Scientist: The target is a cupin domain-containing protein: MKISRIAGGLIFCLTLVSSPAQANHSYPPLSVLLSSSVSTIGQNISYPVGPAKITAAIVTMQPGQKTGWHKHEVPLFAYIMEGQLSVDYGSVGVKIYHAGDSFIEAFSTEHNGENTGREIVRIMAVFAGSQNIPNTIMEK

The starting minibinder is: NLQELIKQFEAAKDPKEKLELLQQMKNEFIDEMSEIMKNHPGSEAADQADIMMAMMPIMFASMKDELERML

Structure prediction before any mutation:
Amino acid sequence: MKISRIAGGLIFCLTLVSSPAQANHSYPPLSVLLSSSVSTIGQNISYPVGPAKITAAIVTMQPGQKTGWHKHEVPLFAYIMEGQLSVDYGSVGVKIYHAGDSFIEAFSTEHNGENTGREIVRIMAVFAGSQNIPNTIMEK
Amino acid sequence: NLQELIKQFEAAKDPKEKLELLQQMKNEFIDEMSEIMKNHPGSEAADQADIMMAMMPIMFASMKDELERML
Repeated sequence: MKISRIAGGLIFCLTLVSSPAQANHSYPPLSVLLSSSVSTIGQNISYPVGPAKITAAIVTMQPGQKTGWHKHEVPLFAYIMEGQLSVDYGSVGVKIYHAGDSFIEAFSTEHNGENTGREIVRIMAVFAGSQNIPNTIMEK
Repeated sequence: NLQELIKQFEAAKDPKEKLELLQQMKNEFIDEMSEIMKNHPGSEAADQADIMMAMMPIMFASMKDELERML
């Protein structure tokens, strides 16, 4: 058995793994922000039937602003770009989201968002909707 | 009819009266946007109504909070 060939192959692999240049400034080819079949409060989500319609928007909220009670019957992906957002989910309680957080908003459950911080809140919102279903339903 | 409620809201001075008018404006807005989306799916008007329904909760909530602080 030629021990020198096995030892050479192992050393070569270890030197590639330990390269300082690979450790210092790499971004992975894929960084997953969110992969989920449930909402932030644990509800199963489903895509609506009918012709698809994607709506992507940025929601801006000043300190103290509230969204008011509303709900969505389509999946809503949210990414907090700036600030701190508190969302009241009624009996489920309050969740707080910070810049860099991603979530699927509550599905069919009323909720009320508020900028409880001192900075502007900016939210990238993507509705996975349909032409047949409103993205947002306000209760009277 | 929403335009008439807006005129009344702008003319009113009593915060309690304005809160009642604001609720009526919200109800009428929901009814008008919902009817457009139900009756004209895929139209430009339905798309605009959908966008308004996503944006206007913040506006109604802000106006309600402001008026309640004046009571």

Colleague: All structures and binding effects here are predicted, not measured.

Scientist: The first round makes Met53→Lys in the binder's helix 3, where methionine rests against the target's Met138. What happens?

Colleague: Predicted affinity decreases sharply, and no reliable bound arrangement emerges. A charge is probably costly beside that nonpolar side chain. The starting design remains the baseline.

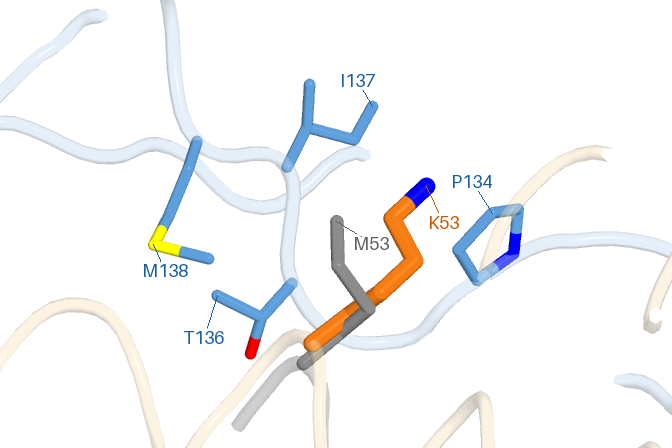
Met53→Lys laid onto the earlier pose near target Thr136 and Met138, with the old side chain gray, the new orange and target residues blue. The close-ups each come from a single predicted structure, whose polar contacts are dashed; some don't hold up in repeat predictions, and the text doesn't count them.

Scientist: And Ala54→Thr, next along the helix? The alanine only grazes target Thr136.

Colleague: That scores above the baseline and is kept. Threonine hydrogen-bonds to target Thr136 and meets Phe127, so its hydroxyl and extra bulk may both help.

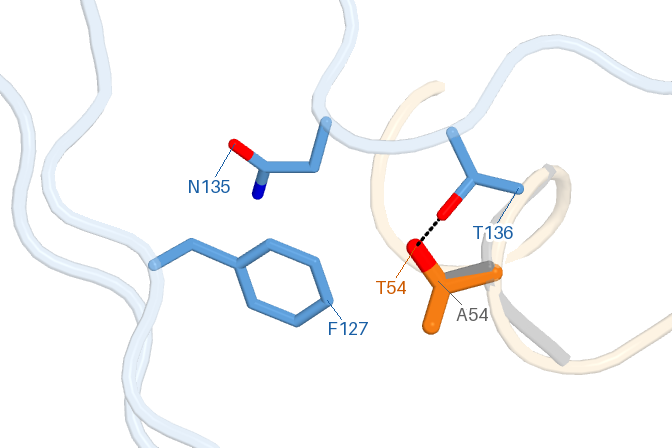
Ala54→Thr beside target Phe127 and Thr136.

Scientist: Next is Lys26→Met/Gly42→Tyr. The lysine, in helix 2, touches target Met138 and hydrogen-bonds to the Glu139 backbone; the loop glycine brushes target Gln131.

Colleague: The pair scores far below the baseline, without a dependable pose. Losing the hydrogen bond or glycine's flexibility could be responsible, but the effects can't be separated.

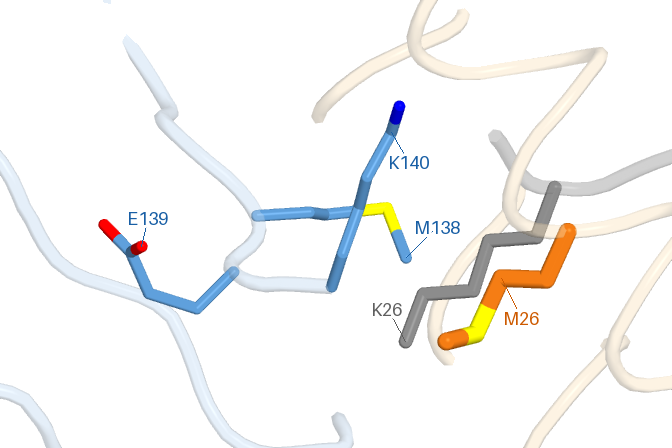
Lys26→Met near target Met138 and Glu139.

Scientist: What about Lys26→Trp/Thr54→Gln, replacing that same lysine and the threonine that contacts target Phe127 and Thr136?

Colleague: There is a large decrease in predicted affinity, and the binder's placement becomes uncertain. Either larger side chain might disrupt its predecessor's hydrogen bond.

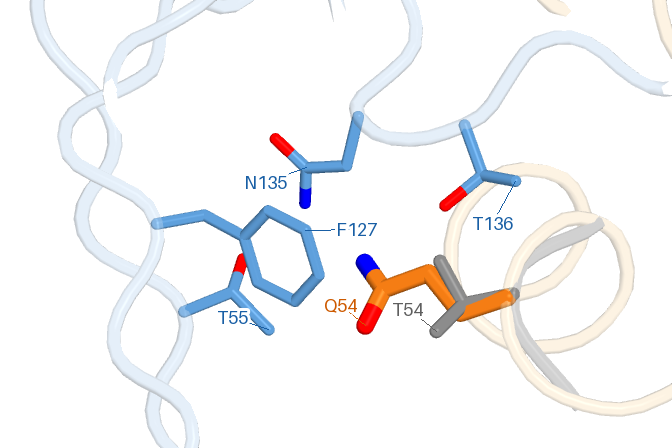
Thr54→Gln laid onto the earlier pose near target Phe127 and Thr136.

Scientist: How does Met53→Phe fare, putting a ring where methionine meets target Met138?

Colleague: It scores about level, so methionine stays. The ring lies against target Pro134 and Thr136 instead, perhaps an even trade in packing.

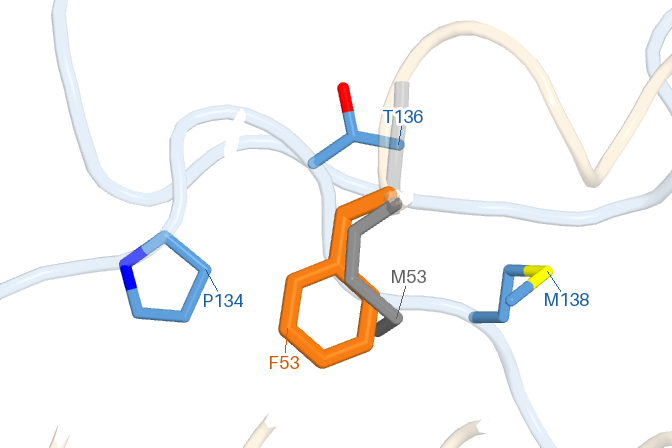
Met53→Phe with target Pro134, Thr136 and Met138.

Scientist: Then Pro57→Leu, in helix 3, where proline also touches target Met138?

Colleague: Predicted affinity increases, and leucine joins the baseline. It keeps that contact and adds target Thr67 and His70, although binder Thr54 loses target Phe127. Longer nonpolar reach probably helps, and leucine generally suits a helix better than proline.

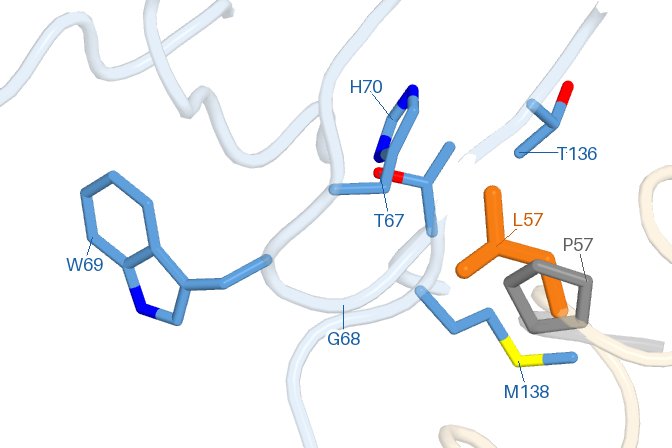
Pro57→Leu among target Thr67, His70 and Met138.

Scientist: Now Thr54→Phe/Met59→Pro, both in helix 3. The threonine hydrogen-bonds to target Thr136, while the methionine has no lasting target contact.

Colleague: This scores far above the baseline, and both substitutions carry forward. Phenylalanine nestles among the target's strand residues Val59, His72, Ala125, Phe127 and Thr136. Binder Leu57 gains target Thr136, and binder Ile58 gains target Met61 and Gln65. Filling that largely nonpolar pocket could outweigh the lost hydrogen bond, though the proline, which makes no steady contact, may contribute by reshaping the helix.

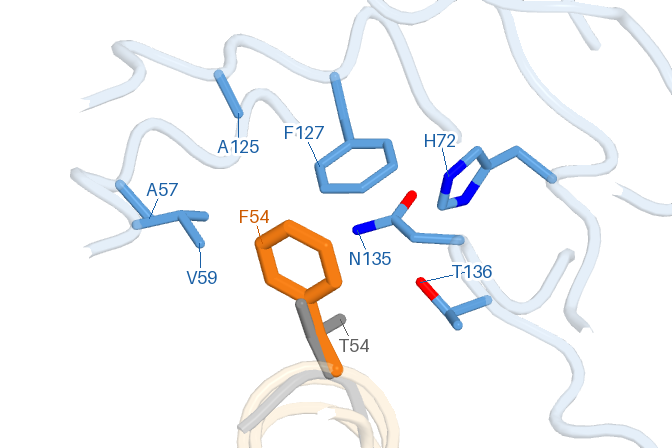
Thr54→Phe among target Val59, His72, Ala125, Phe127 and Thr136.

Scientist: What does Asp65→Trp do? That helix 3 aspartate forms a salt bridge with target Lys66.

Colleague: It decreases predicted affinity. Tryptophan finds no stable partner, so the charge pair appears to be lost without compensation.

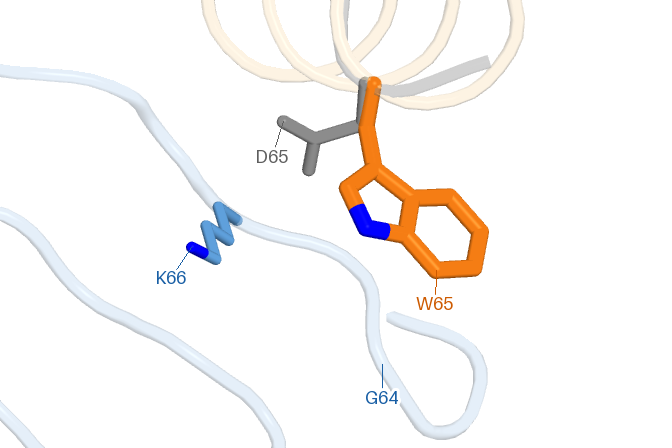
Asp65→Trp near target Gly64 and Lys66.

Scientist: And Phe54→Met, replacing the ring in the pocket around target Phe127?

Colleague: Predicted affinity is essentially unchanged, and phenylalanine stays. Methionine retains only target Phe127, and binder Ser62 loses its hydrogen bond to target Gln65. The contacts don't explain the tie, but a ring seems unnecessary.

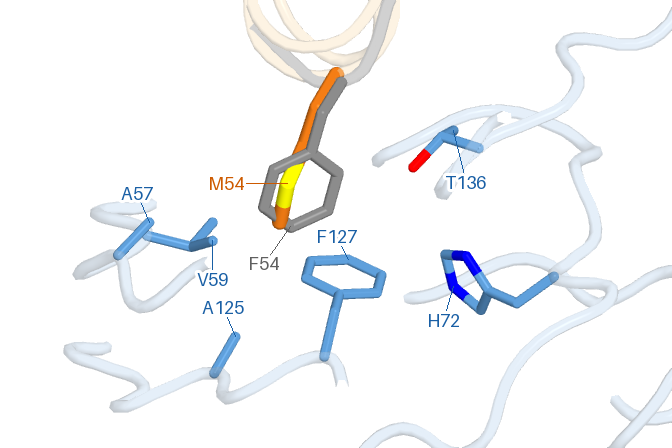
Phe54→Met among target Val59, His72 and Phe127.

Scientist: In helix 2, Gln23→Lys changes a residue that just reaches target Lys140. Does it matter?

Colleague: It scores alongside the baseline and isn't adopted. The new lysine has no persistent contact, suggesting a peripheral position. Binder Ser62 again loses its hydrogen bond.

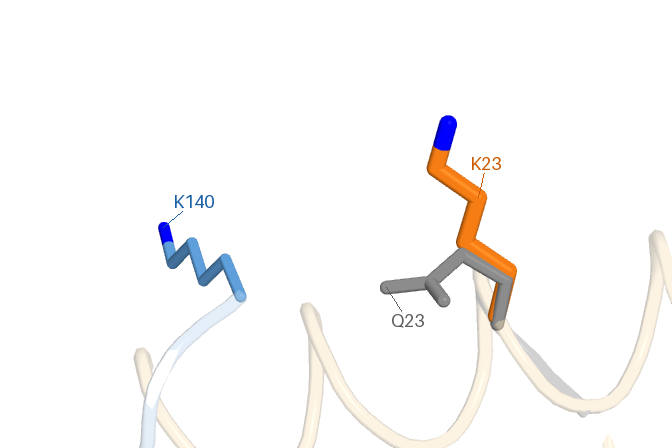
Gln23→Lys near target Lys140.

Scientist: Next comes Leu57→Ser/Ala61→Leu in helix 3. The original leucine touches target Thr67, His70, Thr136 and Met138; the alanine touches target Lys66.

Colleague: Predicted affinity decreases steeply. Serine hydrogen-bonds to the target's Thr67 backbone but packs only against Met138, while the new leucine keeps target Lys66. Binder Met53, Phe54 and Phe60 also lose contacts. A small polar group probably can't replace the packing, though bulk at binder position 61 may hurt too.

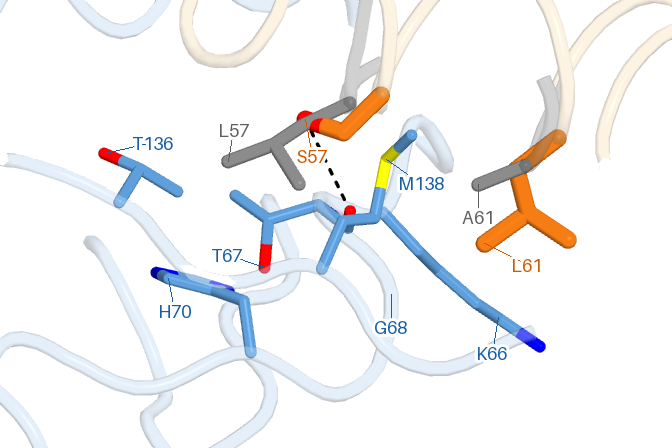
Leu57→Ser/Ala61→Leu with target Lys66, Thr67 and Met138.

Scientist: What of Met56→Gln, where helix 3 skims target Met138?

Colleague: Predicted affinity holds steady, and the baseline stands. Glutamine makes the same glancing contact, so this position probably contributes little. Binder Ser62's hydrogen bond disappears here as well.

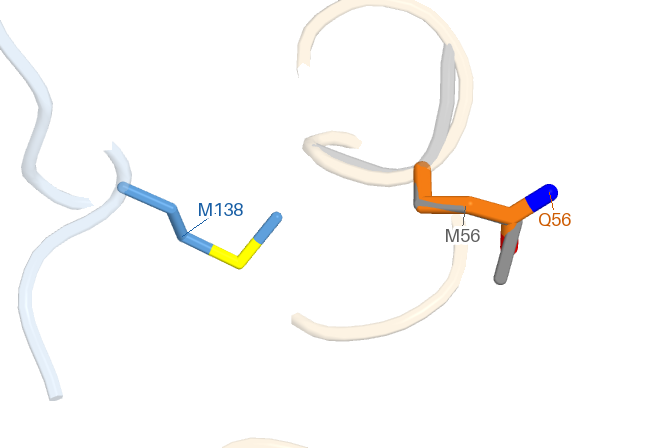
Met56→Gln beside target Met138.

Scientist: And Leu57→Pro, restoring proline where leucine spans target Thr67, His70, Thr136 and Met138?

Colleague: The reversal scores below the baseline. Proline reaches only target Met138, and binder Met53 and Phe54 both lose target Thr136. This suggests leucine supports its neighbors' packing as well as supplying its own.

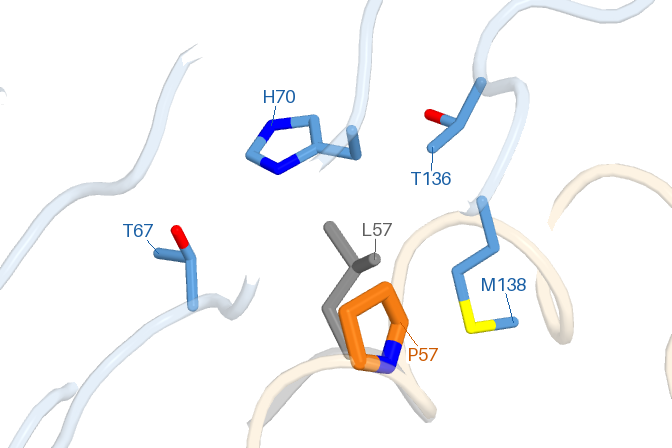
Leu57→Pro among target Thr67, His70, Thr136 and Met138.

Scientist: Then Asp50→Tyr/Ala61→Tyr. This helix 3 aspartate forms a salt bridge with target Lys53, touches Pro134 and Asn135, and hydrogen-bonds to the latter's side chain and backbone. The alanine sits against target Lys66.

Colleague: That lands far below the baseline, with no trustworthy pose. Dismantling the aspartate's polar network is a plausible cause, but either tyrosine might also crowd the interface.

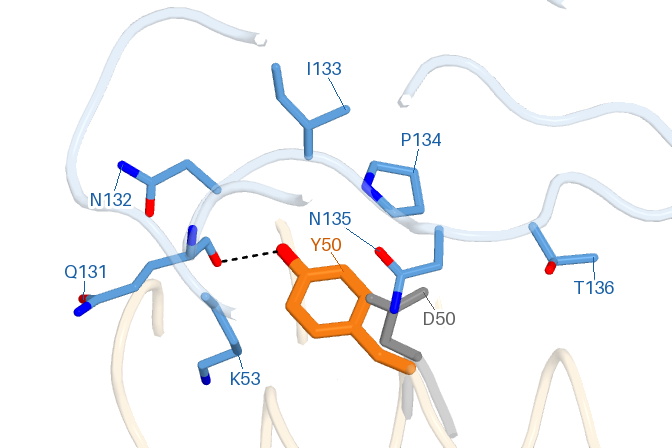
Asp50→Tyr near target Lys53, Pro134 and Asn135.

Scientist: How about Leu57→His/Ala61→Gln, changing the leucine between target Thr67 and Met138 and the alanine beside target Lys66?

Colleague: Predicted affinity decreases greatly. Histidine touches target Thr67 and Met138 and hydrogen-bonds to the Thr67 backbone; glutamine contacts target Lys66, Thr67 and Gly68. However, binder Asp65 loses its salt bridge, and binder Met53 and Phe54 lose some packing. Either substitution may unsettle the helix's fit.

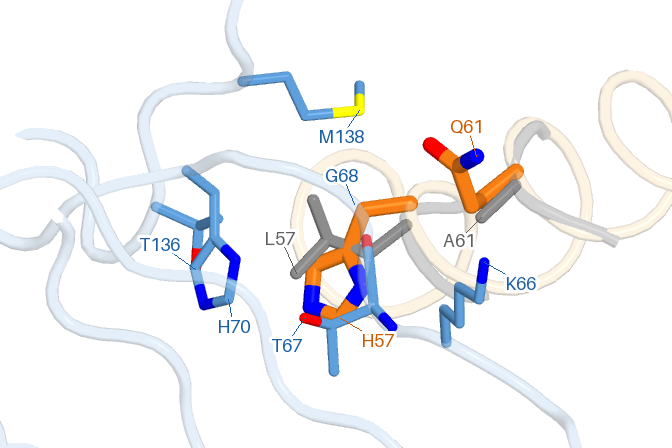
Leu57→His/Ala61→Gln with target Lys66, Thr67, Gly68 and Met138.

Scientist: Now Ile30→Val/Met53→Trp. The helix 2 isoleucine lies against target Met138 and Lys140, and the methionine against target Thr136 and Met138.

Colleague: Together they score below the baseline. Valine keeps its partners and tryptophan adds target Pro134 and Ile137, but binder Phe29, Phe54 and Leu57 lose target Met138, Ala125 and Thr67, respectively. The large ring may displace its neighbors, or the shorter valine may support them less.

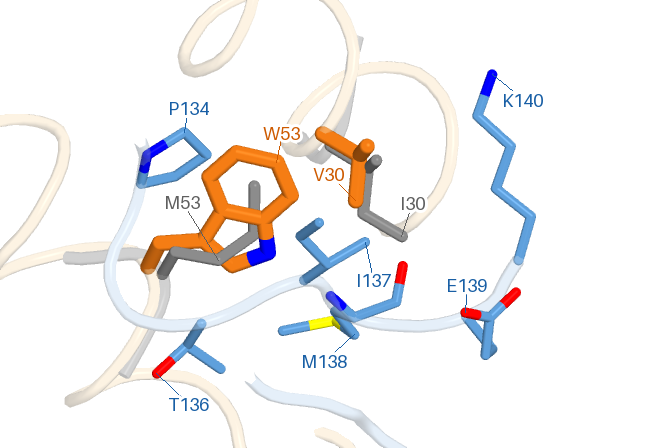
Ile30→Val/Met53→Trp along target Pro134, Thr136, Met138 and Lys140.

Scientist: What follows from Met37→Leu, where helix 2 meets target Pro134?

Colleague: No real change in predicted affinity, so methionine remains. Leucine covers the same proline, and apparently either nonpolar side chain serves.

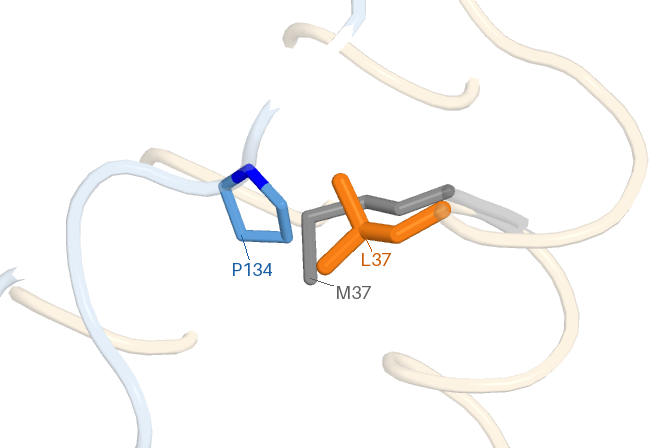
Met37→Leu beside target Pro134.

Scientist: And Ile58→Arg? That helix 3 isoleucine contacts target Met61, Gln65 and Thr67.

Colleague: Predicted affinity decreases. Arginine trades target Gln65 for Val59, and binder Leu57 loses target Thr67. A long, charged side chain probably fits this partly nonpolar patch less well.

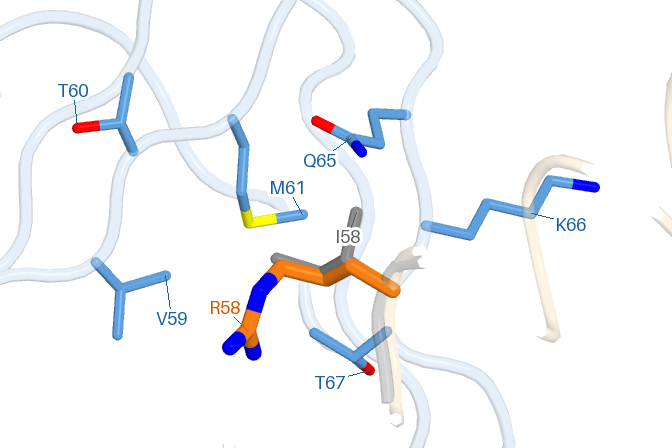
Ile58→Arg among target Val59, Met61, Gln65 and Thr67.

Scientist: What about Ile30→Met, at the contact with target Met138 and Lys140?

Colleague: It scores roughly even and isn't kept. Methionine exchanges target Lys140 for Ile137, binder Phe29 loses target Met138, and binder Met53 shifts from target Thr136 and Met138 to Pro134. The gains and losses may cancel.

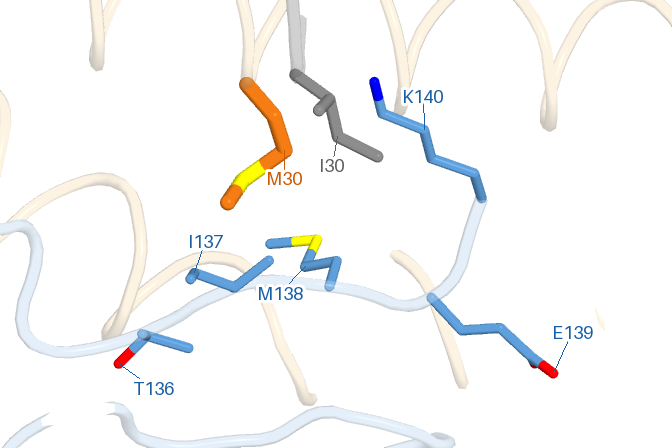
Ile30→Met near target Ile137, Met138 and Lys140.

Scientist: Which design is best overall?

Colleague: The one carrying Ala54→Phe/Pro57→Leu/Met59→Pro, which scores far above the start and has a confidently predicted interface: NLQELIKQFEAAKDPKEKLELLQQMKNEFIDEMSEIMKNHPGSEAADQADIMMFMMLIPFASMKDELERML

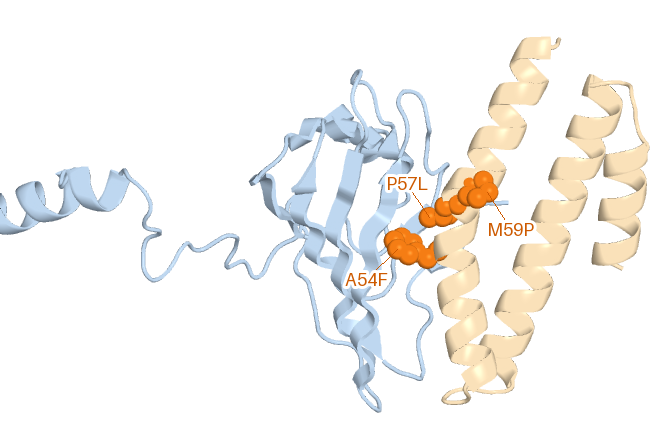
The final complex, with the target pale blue, the binder pale orange and side chains that differ from the start as orange spheres.

Scientist: So what does this target want from a binder?

Colleague: The predictions favor a nonpolar face on helix 3: phenylalanine or methionine at position 54 against target Phe127, leucine at 57 between target Thr67 and Met138, isoleucine at 58 against target Met61, and methionine or phenylalanine at 53. Binder Phe29, Ile30 and Phe60 help surround target Met138. Binder Pro59 belongs to the best design, but its own effect is unknown.

Around that face, they favor keeping binder Asp65 paired with target Lys66. Keeping the binder's Asp50 network, Lys26 hydrogen bond and small Ala61 also looks favorable, though that evidence comes only from paired substitutions. Binder positions 23, 30, 37 and 56 tolerate the single substitutions tried. The things to avoid are positive charge at binder positions 53 and 58, proline and possibly polar residues at 57, and added bulk that costs neighboring residues their packing.